Engineer: The target is a PepSY domain-containing protein from Laribacter: MSPAPYAVALLAFSSTPVLADPPATPCTQAPRSEWMSDEKLLTAVRQQGYKLKRFDMERNCAEVEGWNAQGARVELRLDPTSARVVSCKYK

The starting nanobody, numbered sequentially along its chain, is: EVQLVESGGGLVQAGGSLRLSCVASGITFGEEWLAWYRQPPGNERDWVATIRDSDTDYADSVKGRFTVSRDNAKNTLYLQMNSLEPEDTATYYCWDSGRIIWGQGTLVTVSS

The predicted pose of the binder on its target:
């Protein structure tokens, strides 16, 4: 059996016959007891100049959709222990 | 004291409809985004729908079945839920992004 001719290869390796995306990397490894409350976290985000459209907590990240201080649409992933922006995607 | 109060939840058969309301007291809903979230039993809270003025957006799982709206004169946010499925069973929460506050939740149970 073995192996795997193609694919894996390719990529992967990382490998498997599944073509699904891997899980996204968490924003923190800290347990929930160290996370800021939703209210404190999102207040800190607004204090950085963002307007909030929605937010979700997924994979140990706070995910926020909204606008930055310049009015550009953004999707943020934040570390919930500190409100640090881990990534920002412009729309 | 500033509060959001949800109402309109209850038991309904699959295929049925409910309308939820969220009334703000102590404040008037402003120009910021308002949203509905839901928390199914034993699961995380999930986003359902959001509205600002006439701009709306919905989770894929509810598009075409749920409609979010607001009535500024009544200081009320609404969620019209049609074609309900057992998977819609959850506690539904109102959220105000401008003040970062939640309502207390209203339970919706959809039976087959």
């Amino acid at each position: 059996m073995s192996p795997a001719p193609y694919a894996v290869a390719l990529l992967a390796f990382s490998s498997t016959p599944v073509l699904a995306d891997p899980p996204a990397t968490p924003c923190t490894q800290a347990p929930r007891s160290e996370w800021m409350s939703d209210e404190k976290l999102l207040t800190a985000v607004r204090q950085q100049g963002y307007k909030l459209k929605r937010f979700d907590m997924e994979r140990n990240c706070a995910e926020v959709e909204g606008w930055n201080a310049q009015g550009a649409r953004v999707e943020l992933r934040l570390d919930p222990t500190s409100a640090r922006v881990v990534s920002c995607k412009y729309k | 004291e500033v509060q959001l109060v949800e109402s309109g939840g209850g038991l309904v058969q699959a295929g049925g409809s409910l309308r939820l309301s969220c009334v703000a007291s102590g404040i008037t809903f402003g120009e910021e985004w308002l949203a509905w979230y839901r928390q199914p039993p034993g699961n995380e809270r999930d986003w359902v729908a959001t509205i600002r003025d006439s701009d709306t957006d919905y989770a894929d799982s509810v598009k075409g079945r749920f409609t979010v709206s607001r009535d500024n004169a009544k200081n009320t946010l609404y969620l019209q839920m049609n074609s309900l499925e057992p998977e819609d069973t959850a506690t539904y929460y109102c959220w105000d992004s401008g003040r970062i506050i939640w309502g207390q939740g209203t339970l919706v149970t959809v039976s087959s």

Analyst: All structures and binding effects here are computed, and only experiments could confirm them.

Engineer: What happens with alanine in place of Glu31, in the binder's CDR1?

Analyst: The change is predicted to be tolerated. Neither side chain keeps a steady contact with the target, and the starting design remains the template, the best design so far.

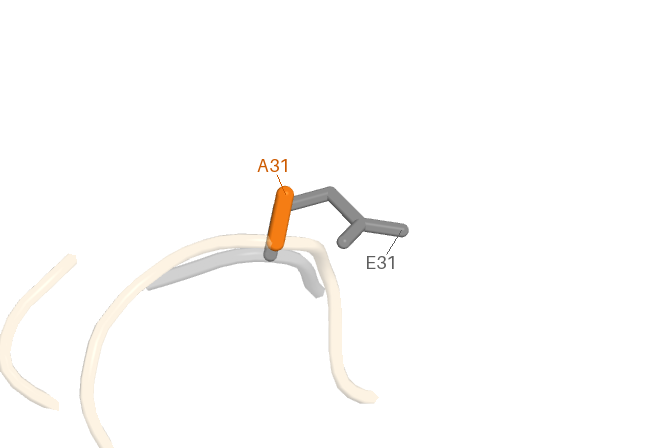
Alanine (orange) in place of Glu31 (gray), with no target residue (otherwise blue) near enough to draw. In every panel, a dashed line is a polar contact in that particular model; the discussion ignores those that don't recur across predictions.

Engineer: And in CDR3, glycine in place of Ser97 with leucine in place of Ile100?

Analyst: That mutant is predicted to weaken binding. In the template, Ser97 touches target Leu52 and hydrogen-bonds to its backbone, while Ile100 rests against the target's helical Glu39, Leu42 and Arg46. The mutant cannot be placed reliably, and neither change can be blamed alone.

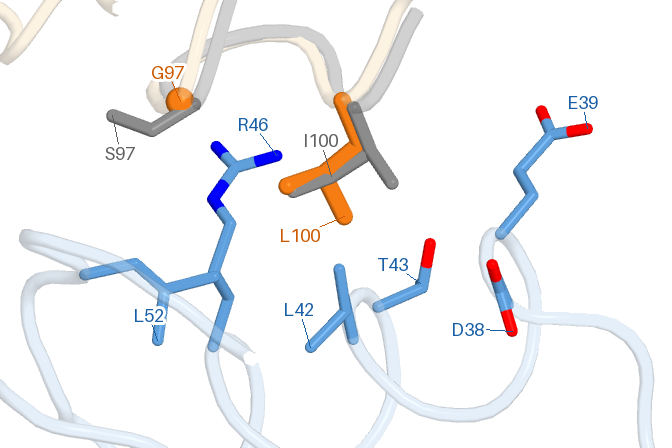
Glycine in place of Ser97 and leucine in place of Ile100, with target Glu39, Leu42, Arg46 and Leu52.

Engineer: What about valine in place of Trp95 and aspartate in place of Gly98, also in CDR3?

Analyst: Together they are predicted to be tolerated, so the template stays. Valine gives up tryptophan's contact with target Phe55, while the backbone of Asp98 hydrogen-bonds to target Arg46, which glycine only grazes. Gains and losses may cancel.

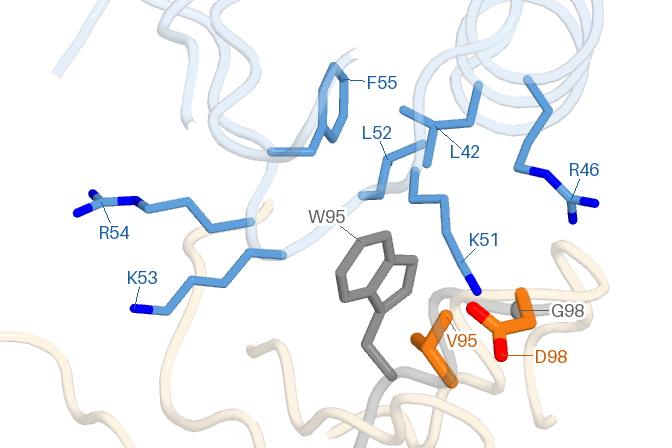
Valine in place of Trp95 and aspartate in place of Gly98, with target Arg46, Lys51 and Phe55.

Engineer: How does arginine in place of Ser97 fare?

Analyst: It is expected to reduce affinity sharply, and no dependable binding arrangement emerges. Serine sits right against the backbone of target Leu52, where a long, charged side chain probably has no room.

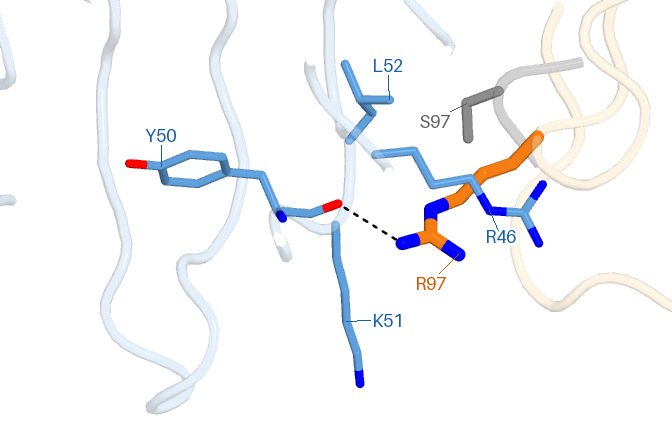
Arginine in place of Ser97, with target Arg46, Tyr50, Lys51 and Leu52.

Engineer: And aspartate in place of Ser97?

Analyst: This is predicted to be very damaging too, again leaving the complex uncertain. Since both charges fail, I infer that the spot beside target Leu52 needs something small and neutral.

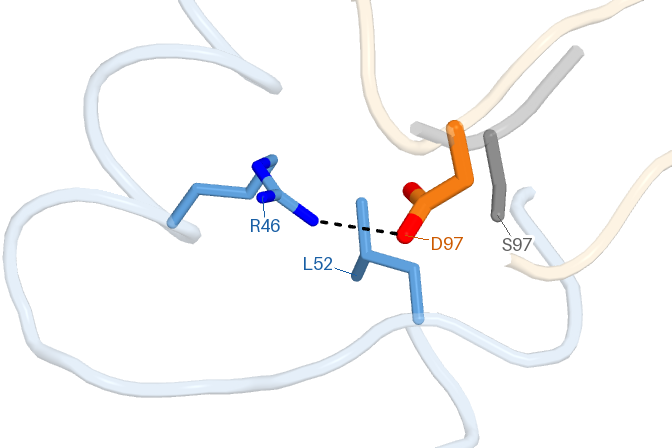
Aspartate in place of Ser97, with target Arg46 and Leu52.

Engineer: What does phenylalanine in place of Trp95 do?

Analyst: It is predicted to strengthen binding, and this mutant becomes the template. Tryptophan lies against target Phe55, whereas phenylalanine meets target Leu42. Binder Trp102 also loses touch with Phe55. The smaller ring may settle more easily against the target's helix.

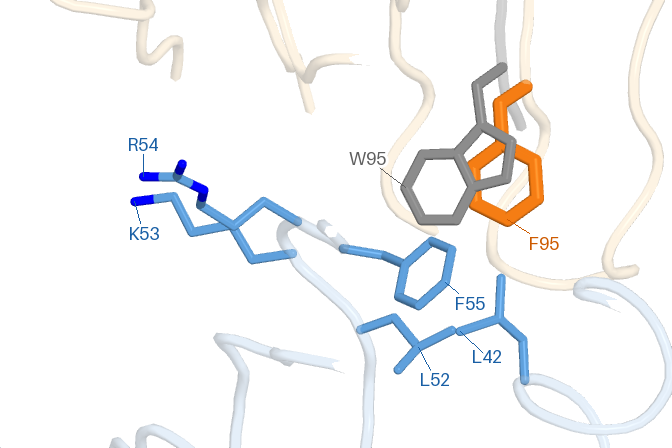
Phenylalanine in place of Trp95, with target Leu42, Leu52 and Phe55.

Engineer: In CDR2, what about serine in place of Thr50?

Analyst: The change is expected to enhance affinity and is carried forward. Serine keeps the hydrogen bond to the backbone of target Lys53 without threonine's packing, and binder Trp33 gains contact with target Leu52. Removing a methyl group may let neighbouring residues fit better.

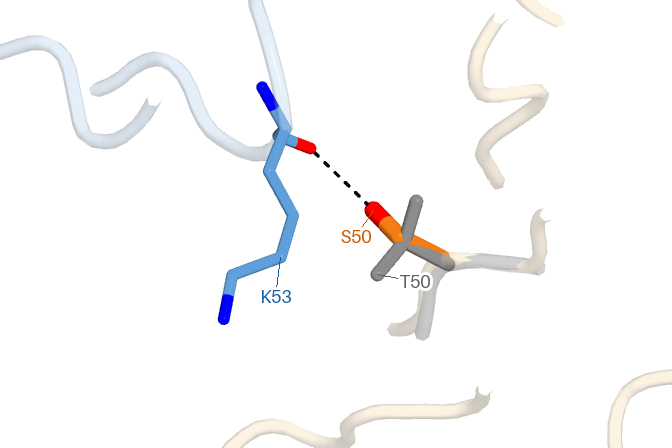
Serine in place of Thr50, with target Lys53.

Engineer: What of valine in place of Trp33, in CDR1, with alanine in place of Ser97?

Analyst: The pair is predicted to be advantageous, and both enter the template. Valine touches target Leu52, Lys53 and Trp67 as tryptophan does, and binder Arg52 now reaches Trp67. Alanine stays against Leu52 without serine's hydrogen bond, so that bond appears dispensable. The credit cannot be divided between the changes.

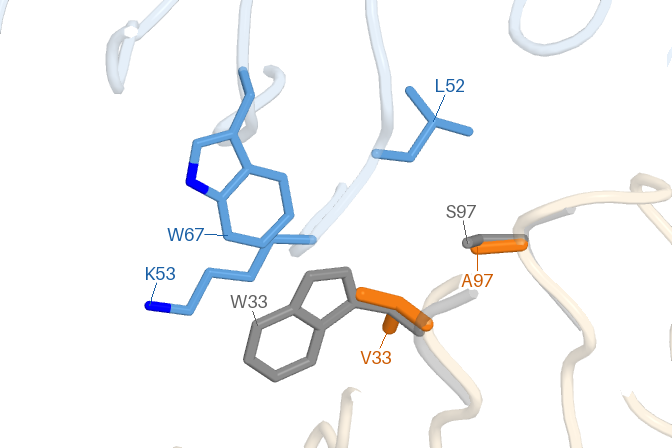
Valine in place of Trp33 and alanine in place of Ser97, with target Leu52, Lys53 and Trp67.

Engineer: Suppose tryptophan returns in place of Phe95?

Analyst: That is predicted to be tolerated, and phenylalanine stays. The ring's contact moves from target Leu42 to Leu52. Binder Ile100 gains packing, while binder Glu44 loses its salt bridge to target Arg32. Phenylalanine's earlier advantage seems to depend on its surroundings.

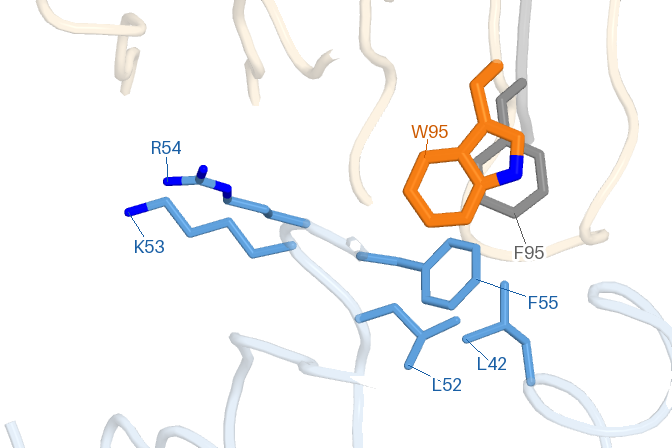
Tryptophan in place of Phe95, with target Leu42, Leu52 and Phe55.

Engineer: And tryptophan in place of Val33, with alanine in place of Thr56 in CDR2?

Analyst: This mutant is expected to reduce affinity. Tryptophan touches the same target residues as valine, and position 56 has no lasting contact either way. However, binder Arg52 leaves target Trp67, and binder Arg45 loses its salt bridge to target Asp38. The large ring may displace its neighbours, though the alanine could also contribute.

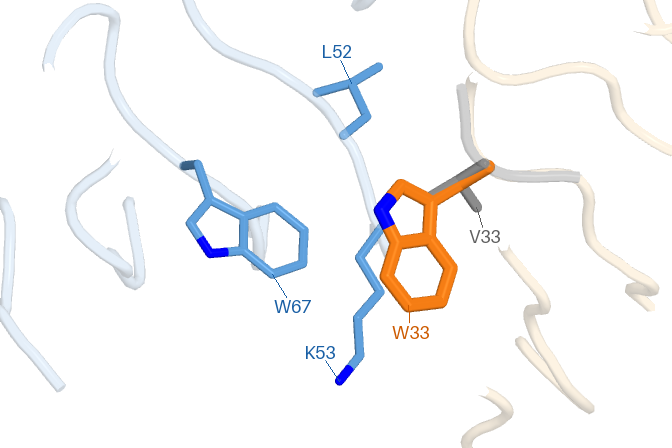
Tryptophan in place of Val33, with target Leu52, Lys53 and Trp67.

Engineer: What happens with asparagine in place of Ile100?

Analyst: It is predicted to weaken binding greatly, with no trustworthy placement of the binder. Isoleucine covers target Glu39, Leu42 and Arg46. A polar amide is probably a poor partner for the leucine and the hydrocarbon stems of its charged neighbours.

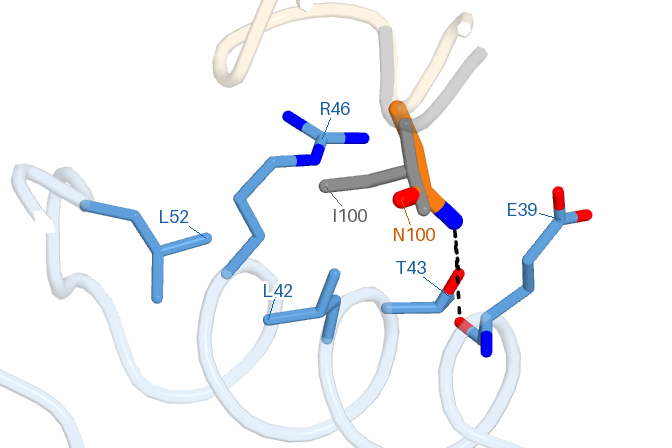
Asparagine in place of Ile100, with target Glu39, Leu42 and Arg46.

Engineer: How about tyrosine in place of Ser50 and asparagine in place of Asp57, both in CDR2?

Analyst: The combination is predicted to be severely damaging. In the template, Ser50 bonds to the backbone of target Lys53, and Asp57 pairs with that lysine's charge. The mutant's contacts are too uncertain to describe. Tyrosine may crowd the strand, and asparagine removes a charge, but their effects are not separated.

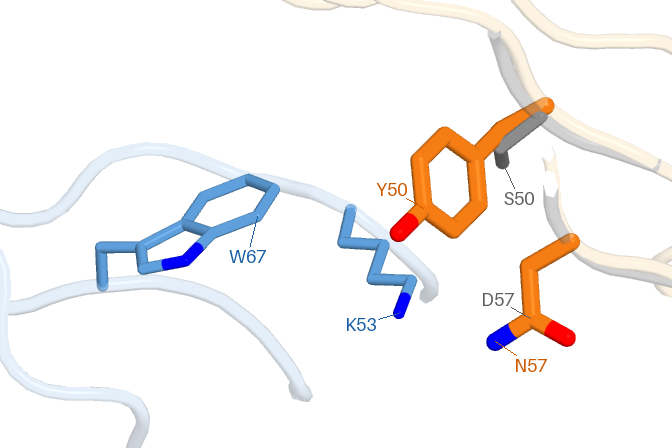
Tyrosine in place of Ser50 and asparagine in place of Asp57, overlaid on the template's pose, with target Lys53 and Trp67.

Engineer: And threonine in place of Ser50?

Analyst: This reversal is predicted to be tolerated, and the template keeps serine. Threonine holds the backbone bond to target Lys53 and adds packing there, but binder Val33 loses target Leu52 and Lys53, and binder Glu32 loses its salt bridge to target Arg46. Either small hydroxyl side chain seems workable in this setting.

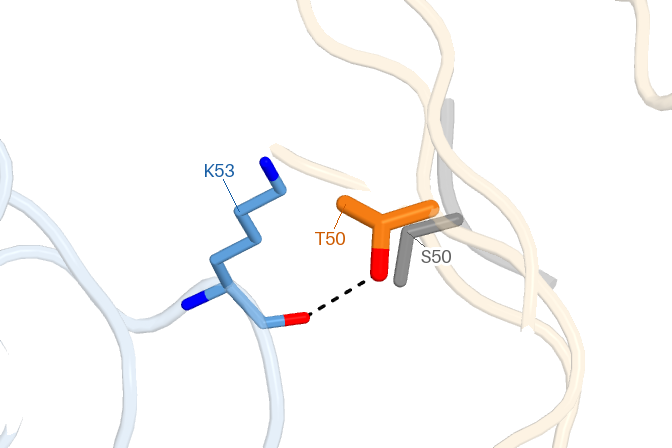
Threonine in place of Ser50, with target Lys53.

Engineer: What does leucine in place of Ile100 do by itself?

Analyst: It is expected to reduce affinity substantially. Leucine keeps target Leu42 and picks up Thr43, but loses Glu39 and Arg46. The salt bridges from binder Glu32 and Arg45 also disappear. These side chains differ only in branching, so shape appears to matter as well as hydrophobicity.

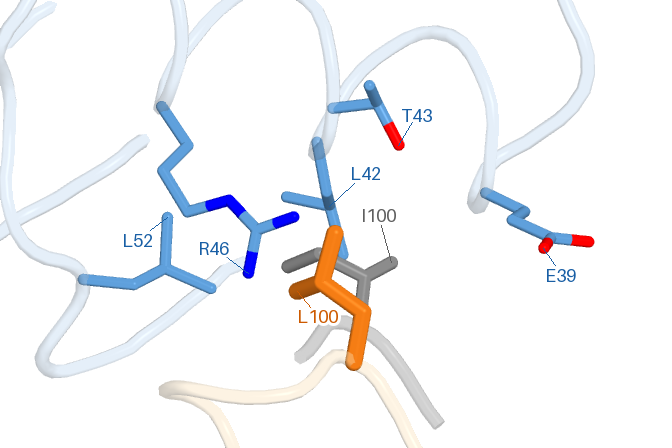
Leucine in place of Ile100, with target Glu39, Leu42, Thr43 and Arg46.

Engineer: What about tyrosine in place of Val33?

Analyst: The change is predicted to be damaging. Tyrosine retains valine's contacts and adds a hydrogen bond to target Trp67. Yet binder Arg52 loses Trp67 and sits near the similarly charged target Lys51, and binder Arg45 loses its salt bridge. As with tryptophan, bulk here may disturb other contacts.

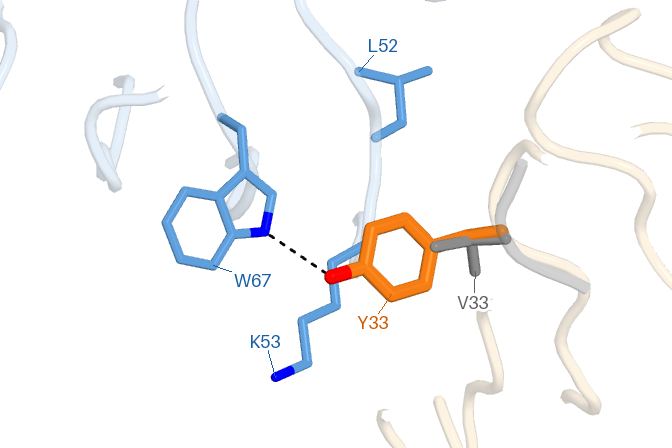
Tyrosine in place of Val33, with target Leu52, Lys53 and Trp67.

Engineer: And arginine in place of Glu32, in CDR1?

Analyst: That is predicted to weaken binding markedly. Glutamate forms a salt bridge with target Arg46, whereas arginine finds no stable partner, and binder Val33 loses some packing. Repulsion from target Arg46 and Lys51 is a plausible cause.

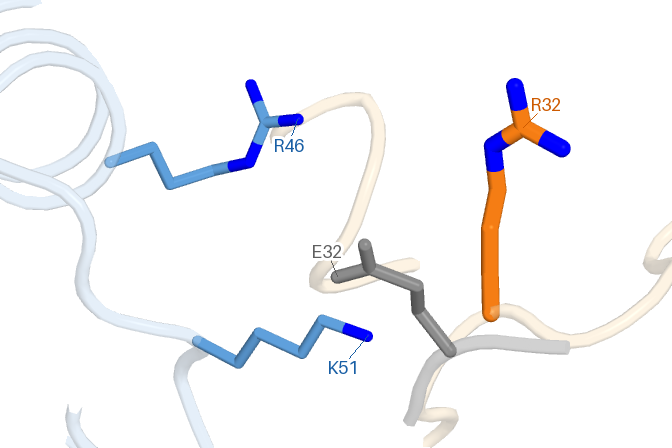
Arginine in place of Glu32, with target Arg46 and Lys51.

Engineer: How does aspartate in place of Gly98 fare alone?

Analyst: It is expected to enhance affinity and joins the template. Aspartate keeps glycine's backbone hydrogen bond to target Arg46, leans against that residue and forms a salt bridge with target Lys51. An acid beside this positive patch apparently outweighs losing the salt bridge from binder Glu32 and some packing by Val33.

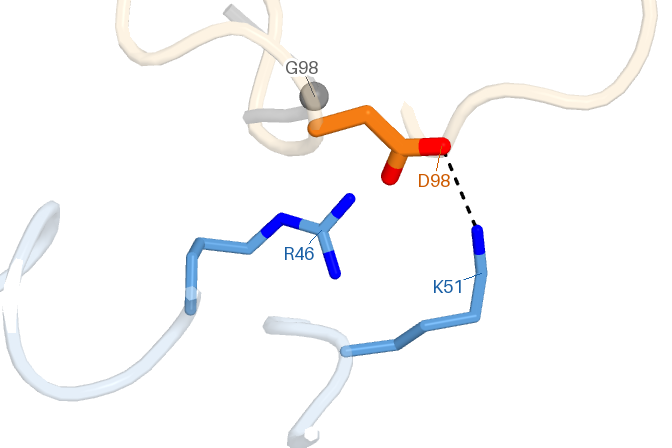
Aspartate in place of Gly98, with target Arg46 and Lys51.

Engineer: What happens with serine in place of Asp57?

Analyst: It is predicted to be tolerated, leaving the template unchanged. Aspartate packs and pairs with target Lys53 but also lies near the negative target Glu65. Serine only brushes Lys53, so lost attraction and relieved repulsion may balance.

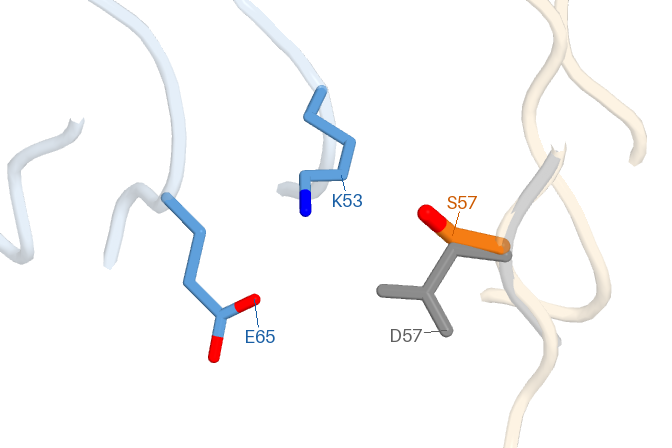
Serine in place of Asp57, with target Lys53 and Glu65.

Engineer: And leucine in place of Asp57?

Analyst: This mutant is predicted to be highly damaging, and its position on the target is unresolved. Serine does without the salt bridge, so the likelier problem is a larger, hydrophobic side chain among charged target residues.

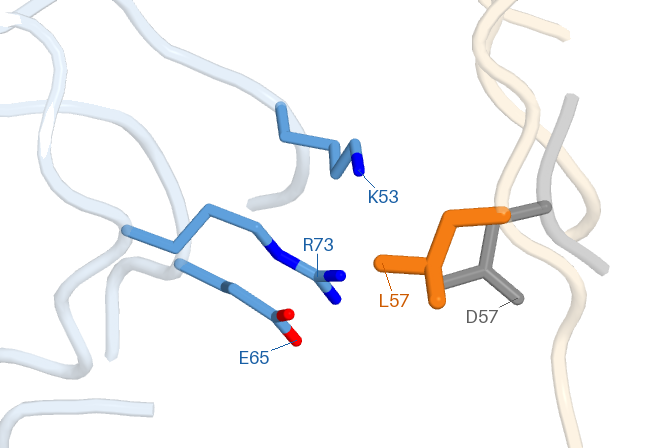
Leucine in place of Asp57, with target Lys53, Glu65 and Arg73.

Engineer: Which design comes out best overall?

Analyst: The template carrying Val33, Ser50, Phe95, Ala97 and Asp98. Together these changes are predicted to strengthen binding greatly over the start, with a confidently modelled interface. Its sequence is: EVQLVESGGGLVQAGGSLRLSCVASGITFGEEVLAWYRQPPGNERDWVASIRDSDTDYADSVKGRFTVSRDNAKNTLYLQMNSLEPEDTATYYCFDADRIIWGQGTLVTVSS

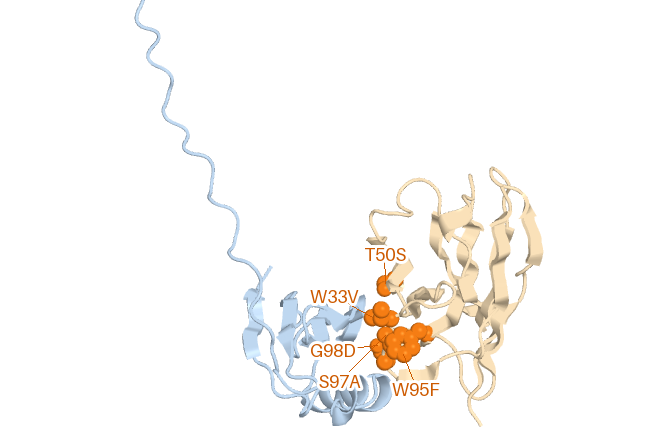
The final complex, with the target pale blue, the binder pale orange and the changed side chains as orange spheres.

Engineer: So what does this target want from a binder?

Analyst: The predictions favor a close fit between CDR3 and the target's helix and neighbouring strand. That means isoleucine at binder position 100 against target Glu39, Leu42 and Arg46, aspartate at 98 beside target Arg46 and Lys51, and a small neutral residue, alanine or serine, at 97 against target Leu52. Phenylalanine suits position 95, though its edge over tryptophan depends on context.

Along the strand, they favor a small hydroxyl side chain at binder position 50, bonding to the backbone of target Lys53, and aspartate or serine at 57. Compact valine at 33 appears to leave room for binder Arg52 against target Trp67. In the framework, Tyr37 and Trp47 bond to the strand's backbone and Glu44 pairs with target Arg32, though no mutant tests them.

The predictions argue against charge at binder position 97, leucine or asparagine at 100, arginine at 32, leucine at 57, tyrosine at 50 combined with asparagine at 57, and probably large aromatic rings at 33.